# Side-chain swaps in an antibody Fv against a doublecortin domain

The target is a doublecortin domain of human doublecortin domain-containing protein 2: CTIFLIANGDLINPASRLLIPRKTLNQWDHVLQMVTEKITLRSGAVHRLYTLEGKLVESGAELENGQFYVAVGRDKFKKLPYS

The starting antibody Fv is: VH: EVQLVESGGGLVQPGGSLRLSCAASGFTSISGSMNWVRQAPGKGLEWVGEIEKFSKVITTHYAESVKGRFTISRDDSKNSLYLQMNSLKTEDTAVYYCARFPLLSGRDSDPEEKIDPWGQGTTVTVSS VL: DIVMTQTPLSLSVTPGQPASISCKSSQSKDDPYGQAWINWVLQKPGQSPQRLIYEASKRDSGVPDRFSGSGSGTDFTLKISRVEAEDVGVYYCMQIQDLITFGQGTKLEIK

Structure prediction before any mutation:
């Protein structure tokens, strides 16, 4: 599964592309680990992924190939025009 | 069986220093947030601070009441967490617990990531 | 800082009767599309704290189903449908989203 990552609150930098192996999608903490290694947040580790509309993603089964997600650490999701 | 065991508590004078340890056992390999929480005599729980290691990223956060005086560190080779307390005040008198709080959301995580153990506590008394 | 306010601070209950504890946060802890980041913790007499409820409403492993959590926004509730003697202790709500803060605690006693 390939996804595109935007840092929470970032309207400037282009999205980061991440390929997630099919086996890893069944281990949500491992998905967040891969996301943390791919995208650097000022707050530290990525704790959560949200859709652009602000829906919390709770498992790898909810990830859609080719879709964009906002990577969020300790702070609250910021509703911005990420597109 | 996952266990956290605190040690290093004792009597110290105001302005002194003390180092607390928290030994973890039963974890195979863990990313996550380790925390210190304290409880003054007859009072409620107060969060002191955290150290989180997730992949290569390490962060620390502290309650305002201890910021600049307390430092949390970890030693992964010993599976241990430390709290260095400097410039101690009488209001720092408390039982100090170490605890793991999961900060990650979602399902389908390693069972160890869902466990939220607390230690038995170690007593720190700051008194003249 | 987010302040967590519990009511009541003390509760005396006849065995077999229900109990309800309220927790209000100074700021919303809800994600409208996700999980509430509110936990409930019990400290039994002479023991370390232990988690009962996470994500506002999810029971931890081994927690009896007479315990239930609910709420959203700023208002959260812990309910015990039928209090038993083993339930005595101090109950804390806590938020874990924006640093960690605890409510003042609610002492539950048997009447």
């Amino acid at each position: 599964c390939t996804i595109f990552l935007i840092a929470n609150g970032d309207l400037i930098n282009p999205a980061s592309r991440l390929l997630i192996p099919r086996k890893t999608l069944n281990q949500w903490d491992h998905v967040l680990q891969m996301v943390t290694e791919k995208i650097t947040l000022r707050s530290g580790a990525v704790h959560r992924l949200y859709t652009l509309e602000g829906k919390l993603v709770e498992s790898g089964a909810e990830l859609e190939n080719g879709q964009f997600y906002v990577a969020v650490g300790r702070d609250k999701f910021k509703k911005l025009p990420y597109s | 069986e996952v266990q956290l065991v605190e040690s290093g508590g004792g009597l110290v004078q105001p302005g002194g220093s003390l180092r607390l340890s928290c030994a973890a056992s039963g974890f195979t390999s863990i990313s996550g947030s380790m925390n210190w929480v304290r409880q003054a005599p007859g009072k409620g729980l107060e969060w002191v601070g955290e150290i989180e290691k997730f992949s290569k990223v390490i962060t620390t956060h502290y309650a305002e009441s201890v910021k600049g005086r307390f430092t949390i560190s970890r030693d992964d080779s010993k599976n241990s967490l430390y709290l260095q307390m400097n410039s101690l005040k009488t209001e720092d008198t408390a039982v100090y617990y170490c605890a793991r709080f999961p900060l990650l959301s979602g399902r389908d995580s390693d069972p160890e990531e869902k466990i939220d153990p607390w230690g038995q506590g170690t007593t720190v008394t700051v008194s003249s | 800082d987010i302040v967590m306010t519990q009511t009541p601070l003390s509760l005396s209950v006849t065995p077999g009767q229900p109990a309800s504890i309220s927790c209000k946060s100074s700021q919303s802890k809800d994600d409208p599309y996700g999980q509430a980041w509110i936990n409930w913790v019990l400290q039994k007499p002479g023991q370390s704290p232990q988690r009962l409820i996470y994500e506002a409403s999810k029971r931890d492993s081994g927690v009896p189903d007479r315990f239930s959590g609910s709420g959203s926004g700023t208002d959260f509730t812990l309910k015990i449908s039928r209090v038993e003697a083993e339930d005595v202790g101090v109950y804390y709500c806590m938020q874990i989203q924006d640093l960690i803060t605890f409510g003042q605690g609610t002492k539950l006693e048997i009447k």

Numbering is sequential along each chain. Binder residues are marked VH or VL, and unmarked residues belong to the target. The site spans a helical face from W28 to E37, a strand bearing H47 and R48, the acidic pair E58 and E62, and a loop containing R74 and K76. All structures are predicted, and each outcome comes from comparing computed interfaces, with nothing measured.

## CDR-H3 and the VL loops

Q: What follows from swapping L to N at VH position 104 and Q to W at VL position 97?

A: The pair is predicted to weaken binding and is dropped. VH L104 originally rests against D29, L32 and H47, while VL Q97 grazes R74 and K76. The variant cannot be placed reliably, so its contacts are unknown.

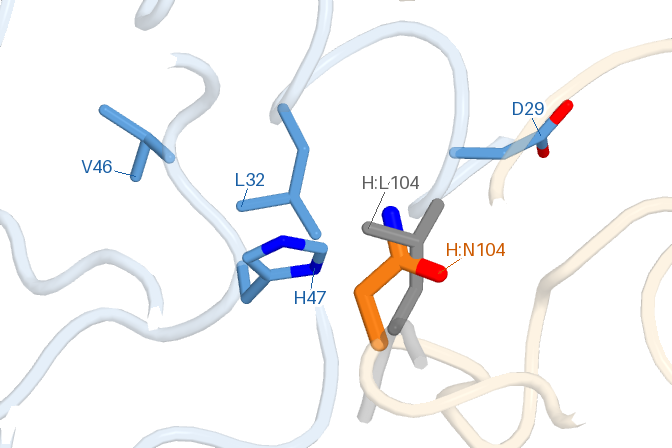
L to N at VH position 104 near D29, L32 and H47, with the old side chain gray, the new one orange and target residues blue. Throughout, dashed lines are the polar contacts of just the one model drawn; the text goes by what most predictions agree on, which may be fewer bonds.

Q: How does R to P at VH position 107 fare alongside W to F at VL position 37?

A: This variant is computed to be unfavorable, and its pose is uncertain. VH R107 forms salt bridges with E58 and E62 and a backbone hydrogen bond with E58, and VL W37 lies against R48. Proline lacks both the charge and the backbone NH, though the smaller VL ring may also matter.

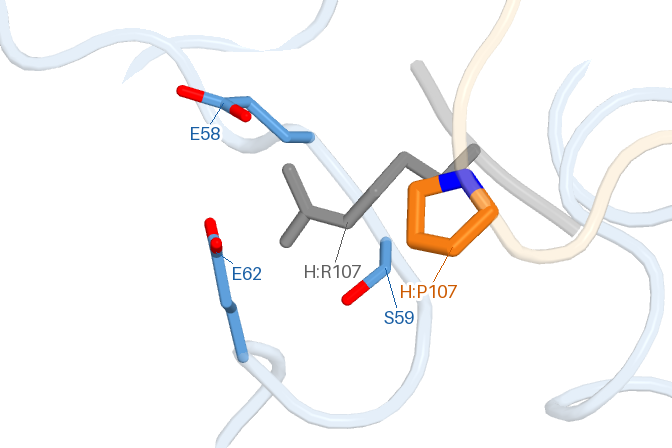
R to P at VH position 107, with E58, S59 and E62.

Q: What about D to S at VH position 110, with I to L at VL position 96?

A: Binding is predicted to strengthen greatly, and this becomes the working design. VH D110 held a negative charge beside D29. Serine keeps the backbone hydrogen bond to D29 and adds one through its side chain, while VH S105 gains contacts with H47 and R48. Either VL residue only brushes R74, so relief of repulsion is the likelier cause, although the swaps are not separated.

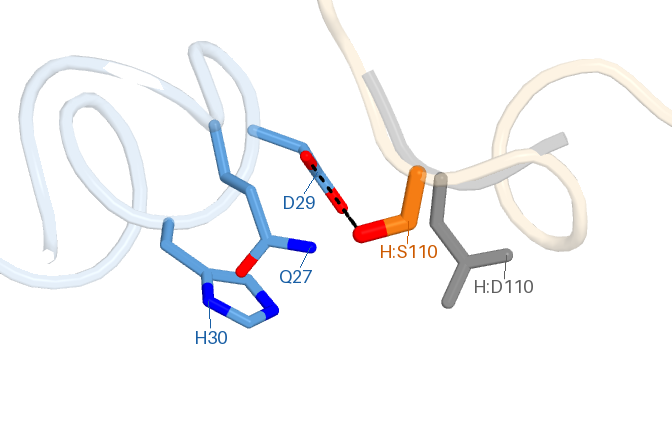
D to S at VH position 110, with Q27, D29 and H30.

## The helical face and the H47 strand

Q: What does S to Y at VH position 55 do?

A: It is computed to be strongly unfavorable. The CDR-H2 serine sits against Q33 and E37 and hydrogen bonds to E37. Tyrosine yields no dependable pose, perhaps because its ring has no room beside the helix.

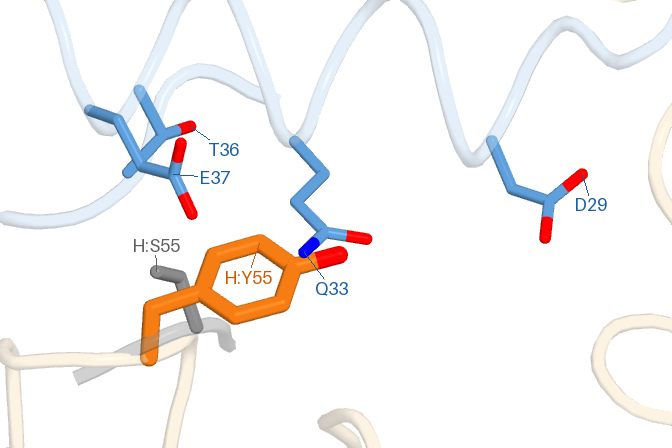
S to Y at VH position 55, with Q33, T36 and E37.

Q: How do Q to W at VL position 27 and L to W at VL position 96 perform together?

A: They are predicted to weaken binding. VL position 27 loses its faint touch on K76, while VL W96 settles against H47 and R74. In CDR-H3, VH L103 and VH S105 lose contacts with H47, suggesting that the added bulk disturbs that loop.

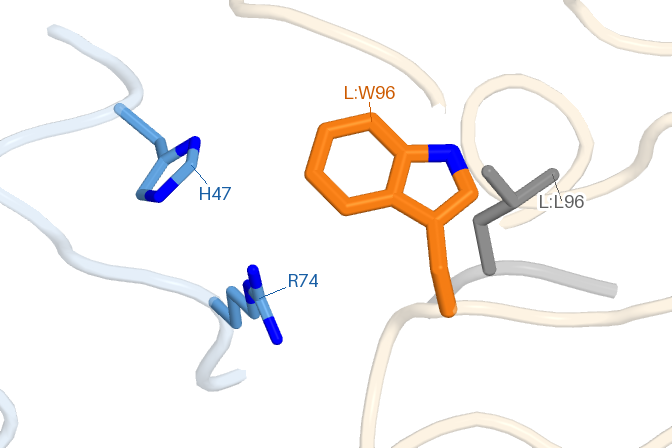
L to W at VL position 96, with H47 and R74.

Q: What is the effect of D to H at VH position 108?

A: Predicted binding weakens sharply. VH D108 shares a backbone-to-backbone hydrogen bond with W28, and the histidine variant has no reliable placement. That main-chain contact does not itself explain why the side chain matters.

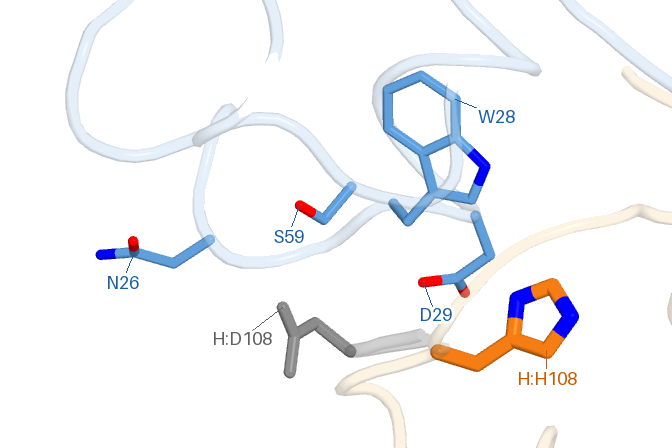
D to H at VH position 108, with N26, W28 and D29.

Q: How does L to N at VH position 104 fare alone?

A: The swap is computed to be very unfavorable. Asparagine still touches L32 and hydrogen bonds to H47, but leucine's packing against D29 and H47 is gone. Neighboring VH S105 also loses its bonds to W28 and H47. A nonpolar side chain here appears to anchor the loop.

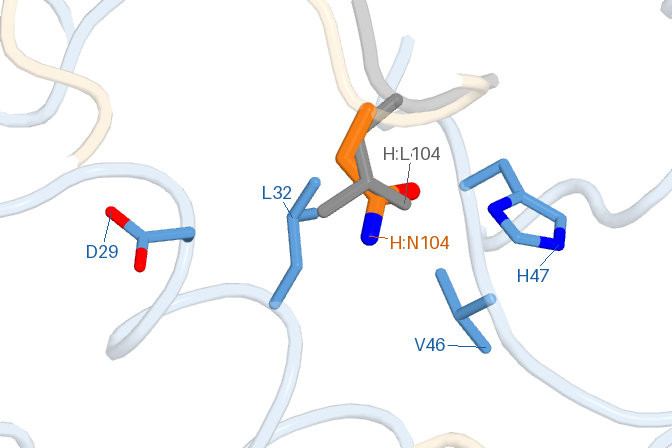
L to N at VH position 104, with D29, L32 and H47.

Q: What comes of E to H at VH position 52, plus L to W at VL position 96?

A: The combination is predicted to weaken binding. Histidine keeps glutamate's packing and hydrogen bond with H47, and VL W96 makes backbone hydrogen bonds to R48 and R74. However, VH S105 loses its hold on H47 and R48, which may outweigh those gains.

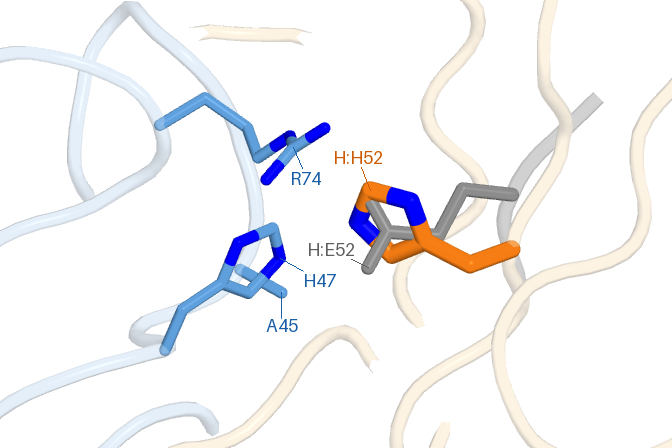
E to H at VH position 52, with A45, H47 and R74.

Q: And F to Q at VH position 54, with E to L at VH position 113?

A: Together they are computed to be unfavorable. VH F54 covers L32, Q33, T36 and A45, whereas glutamine misses L32. VH position 113 touches D29 either way, and VH S105 loses its strand contacts. Reduced nonpolar cover of the helix is a plausible cause, but neither swap is tested alone.

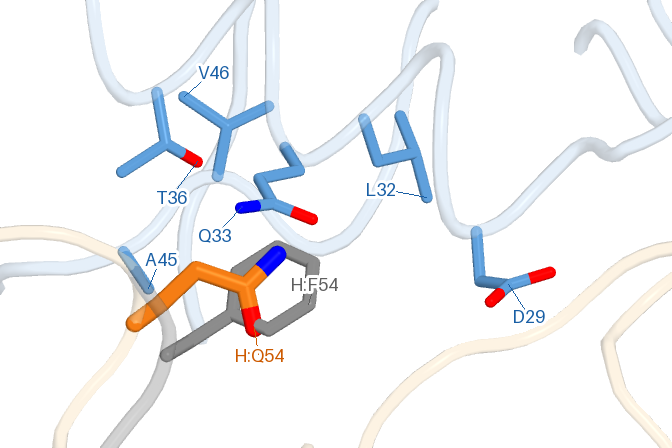
F to Q at VH position 54, with L32, Q33, T36 and A45.

## The CDR-H3 tip and the R74 loop

Q: What happens with D to P at VH position 108?

A: Binding is predicted to weaken greatly, and no trustworthy pose emerges. Proline restricts the backbone and has no amide hydrogen, so it may be incompatible with the main-chain bond to W28.

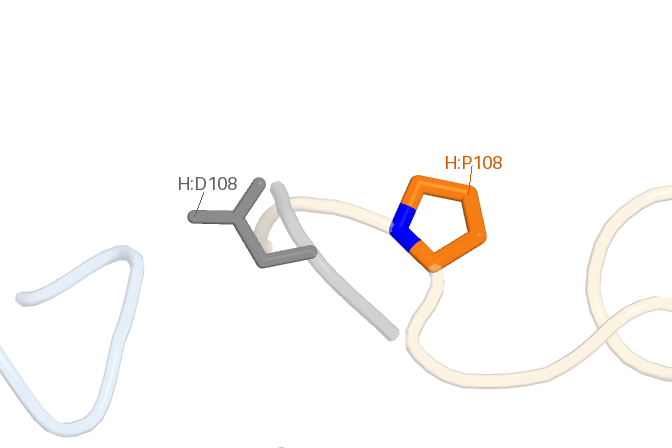
D to P at VH position 108, with the old binder laid onto the new pose and no target residue near enough to draw.

Q: Where do E to Q at VH position 50 and Q to W at VL position 97 lead?

A: The result is computed to be highly unfavorable. VH E50 forms a salt bridge with R74 that neutral glutamine cannot reproduce, and VL Q97 lies against K76. With the new pose uncertain, either lost charge or added bulk could be responsible.

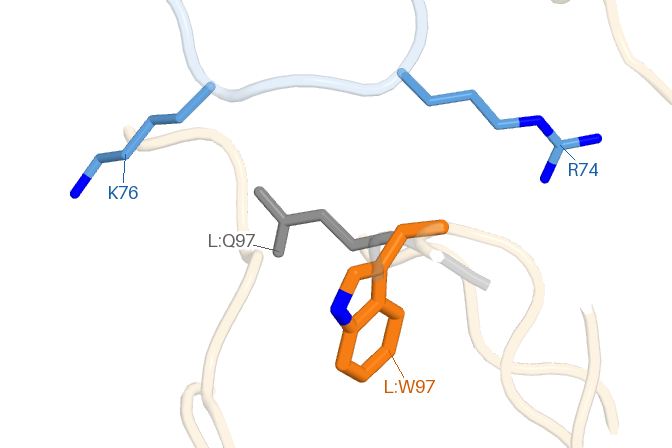
Q to W at VL position 97, with R74 and K76.

Q: How does D to N at VH position 108 do with I to Q at VL position 100?

A: This pair is predicted to weaken binding. Asparagine preserves the backbone bond with W28, and VL Q100 hydrogen bonds to R74 where isoleucine had no lasting contact. Yet VH R107 loses its salt bridge with E58 and VH S105 its bonds to H47, hinting at a shifted loop.

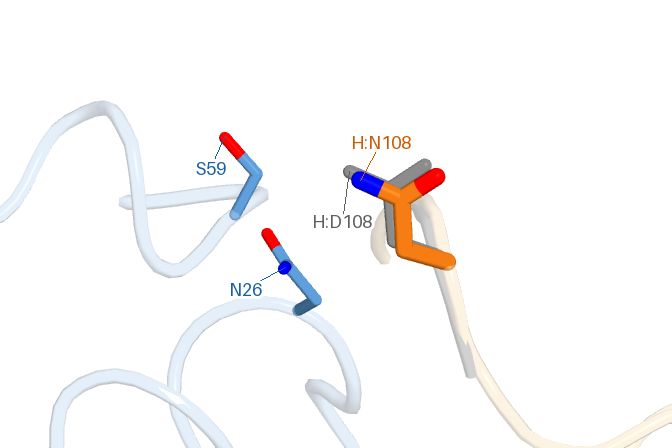
D to N at VH position 108, with N26 and S59.

Q: What does D to G at VH position 108 bring?

A: It is computed to be strongly unfavorable, leaving the pose unresolved. Glycine could in principle keep the backbone bond with W28. Since only asparagine retains a clear pose among the replacements here, a short polar side chain may help shape the loop.

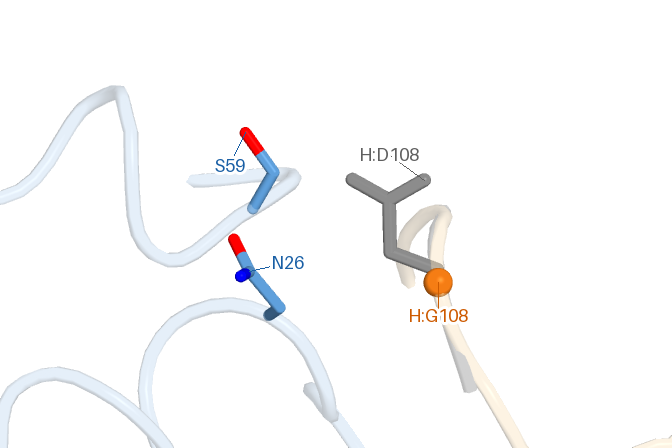
D to G at VH position 108, with N26 and S59.

Q: What results from R to K at VH position 107, with I to Q at VL position 100?

A: Predicted binding is about unchanged, and the working design stays. Lysine keeps the backbone bond with E58 and rests against it, without arginine's salt bridges. VL Q100 only skims R74. Elsewhere, VH F54 loses helix contacts while VH L103 and VH D108 gain contacts, so the changes may offset each other.

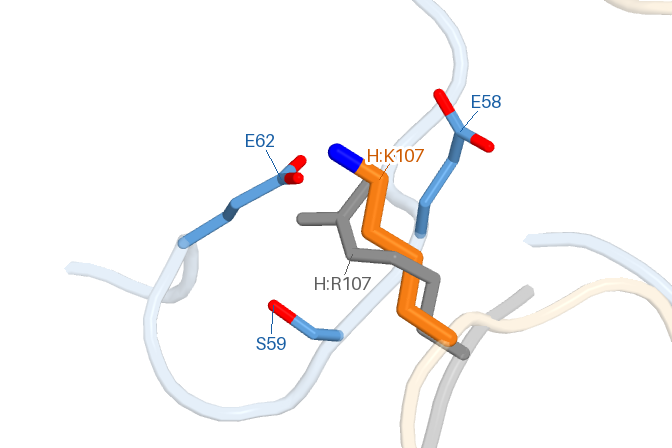
R to K at VH position 107, with E58, S59 and E62.

## CDR-H2 and the VL loops

Q: How does S to G at VH position 55 turn out?

A: The swap is computed to be favorable and joins the working design. Glycine gives up serine's hydrogen bond and hardly reaches Q33 or E37, but VH K56 gains a backbone hydrogen bond to E37. Taken with the tyrosine result, this suggests that a small residue lets the loop fit the helix.

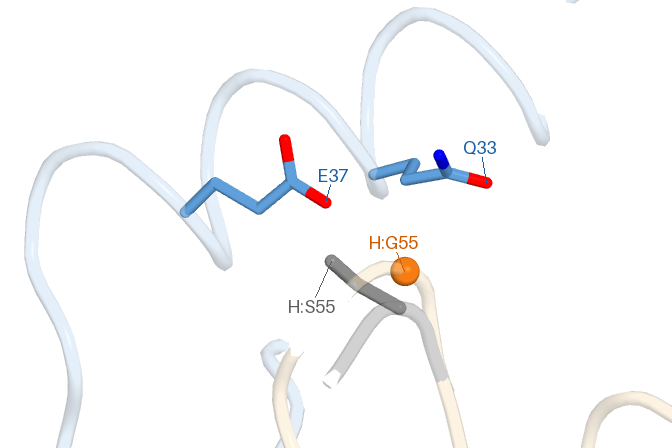
S to G at VH position 55, with Q33 and E37.

Q: What follows from E to W at VH position 52?

A: It is predicted to weaken binding severely. Glutamate hydrogen bonds to H47, and the tryptophan variant cannot be positioned with confidence. The large ring probably crowds this polar spot.

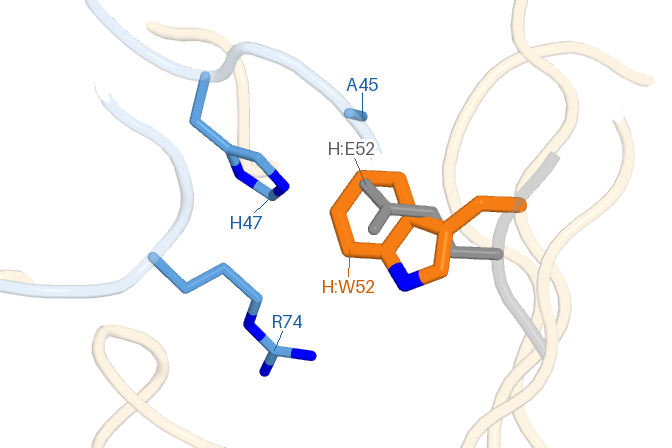
E to W at VH position 52, with A45, H47 and R74.

Q: What about V to W at VH position 57, with Y to S at VL position 33?

A: This variant is computed to be very unfavorable and has no settled pose. VH V57 fits against T36 and G44, and VL Y33 against G54 and K55. One swap adds bulk and the other removes a ring, and either could spoil the fit.

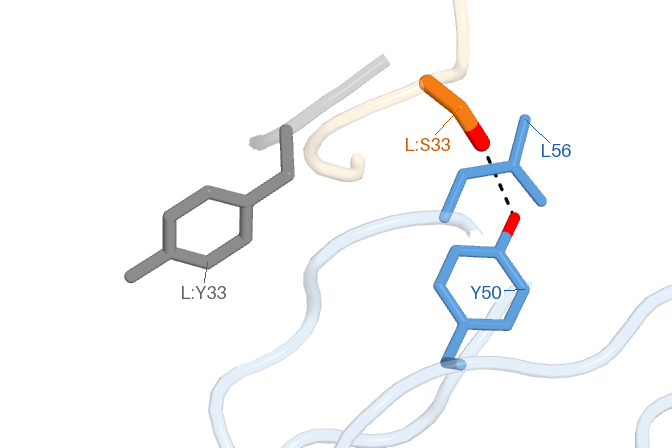
Y to S at VL position 33, with Y50 and L56, and the old binder laid onto the new pose.

Q: How do F to L at VH position 54 and D to P at VL position 98 fare?

A: They are predicted to strengthen binding greatly, and both are kept. Leucine preserves the packing against L32, Q33, T36 and A45. VL D98 sat near the like-charged D75, whereas proline lies against R74 and hydrogen bonds to it through the backbone. Removing repulsion plausibly helps, though the credit cannot be divided.

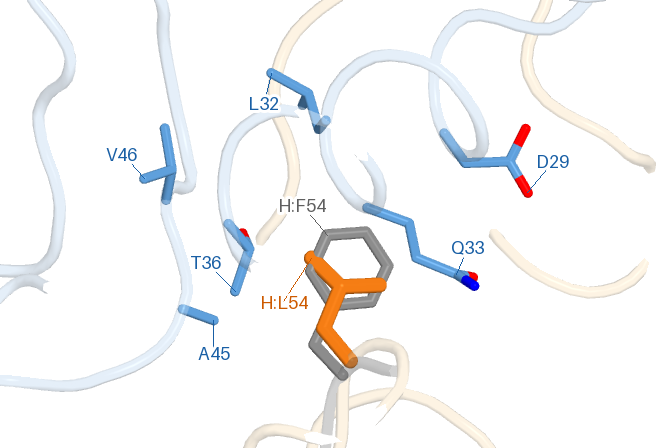
F to L at VH position 54, with L32, Q33, T36 and A45.

## The whole interface

The best design overall is: VH: EVQLVESGGGLVQPGGSLRLSCAASGFTSISGSMNWVRQAPGKGLEWVGEIEKLGKVITTHYAESVKGRFTISRDDSKNSLYLQMNSLKTEDTAVYYCARFPLLSGRDSSPEEKIDPWGQGTTVTVSS VL: DIVMTQTPLSLSVTPGQPASISCKSSQSKDDPYGQAWINWVLQKPGQSPQRLIYEASKRDSGVPDRFSGSGSGTDFTLKISRVEAEDVGVYYCMQLQPLITFGQGTKLEIK

It carries VH L54, VH G55, VH S110, VL L96 and VL P98. Its interface is modelled with confidence, and it is predicted to bind far more strongly than the start.

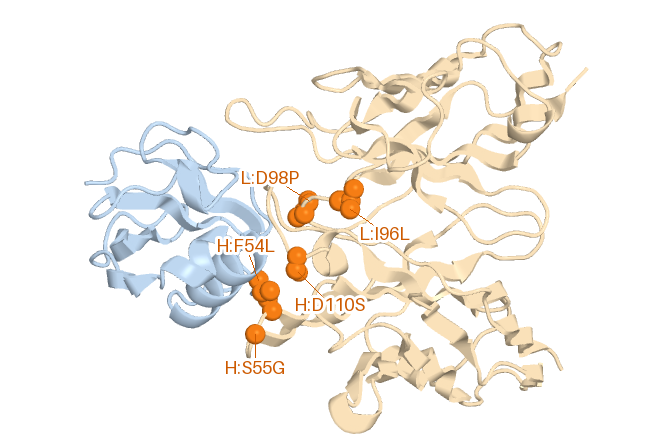
The final complex, with the target pale blue, the binder pale orange and side chains that differ from the start as orange spheres.

Along the helix and H47, the predictions favor nonpolar side chains at VH position 104 and probably VH position 54, a very small residue at VH position 55, and glutamate at VH position 52. They favor aspartate at VH position 108, apparently for loop shape, and CDR-H3 arrangements that keep VH S105 against the strand.

On the less certain evidence of paired swaps, they also favor an acid at VH position 50 facing R74, a positive side chain at VH position 107 facing E58, and neutral residues at VH position 110 and VL position 98. They argue against acids at those last two sites, near D29 and D75, against proline at the CDR-H3 tip, and against large rings at VH positions 52 and 55 or, more tentatively, VL positions 96 and 97.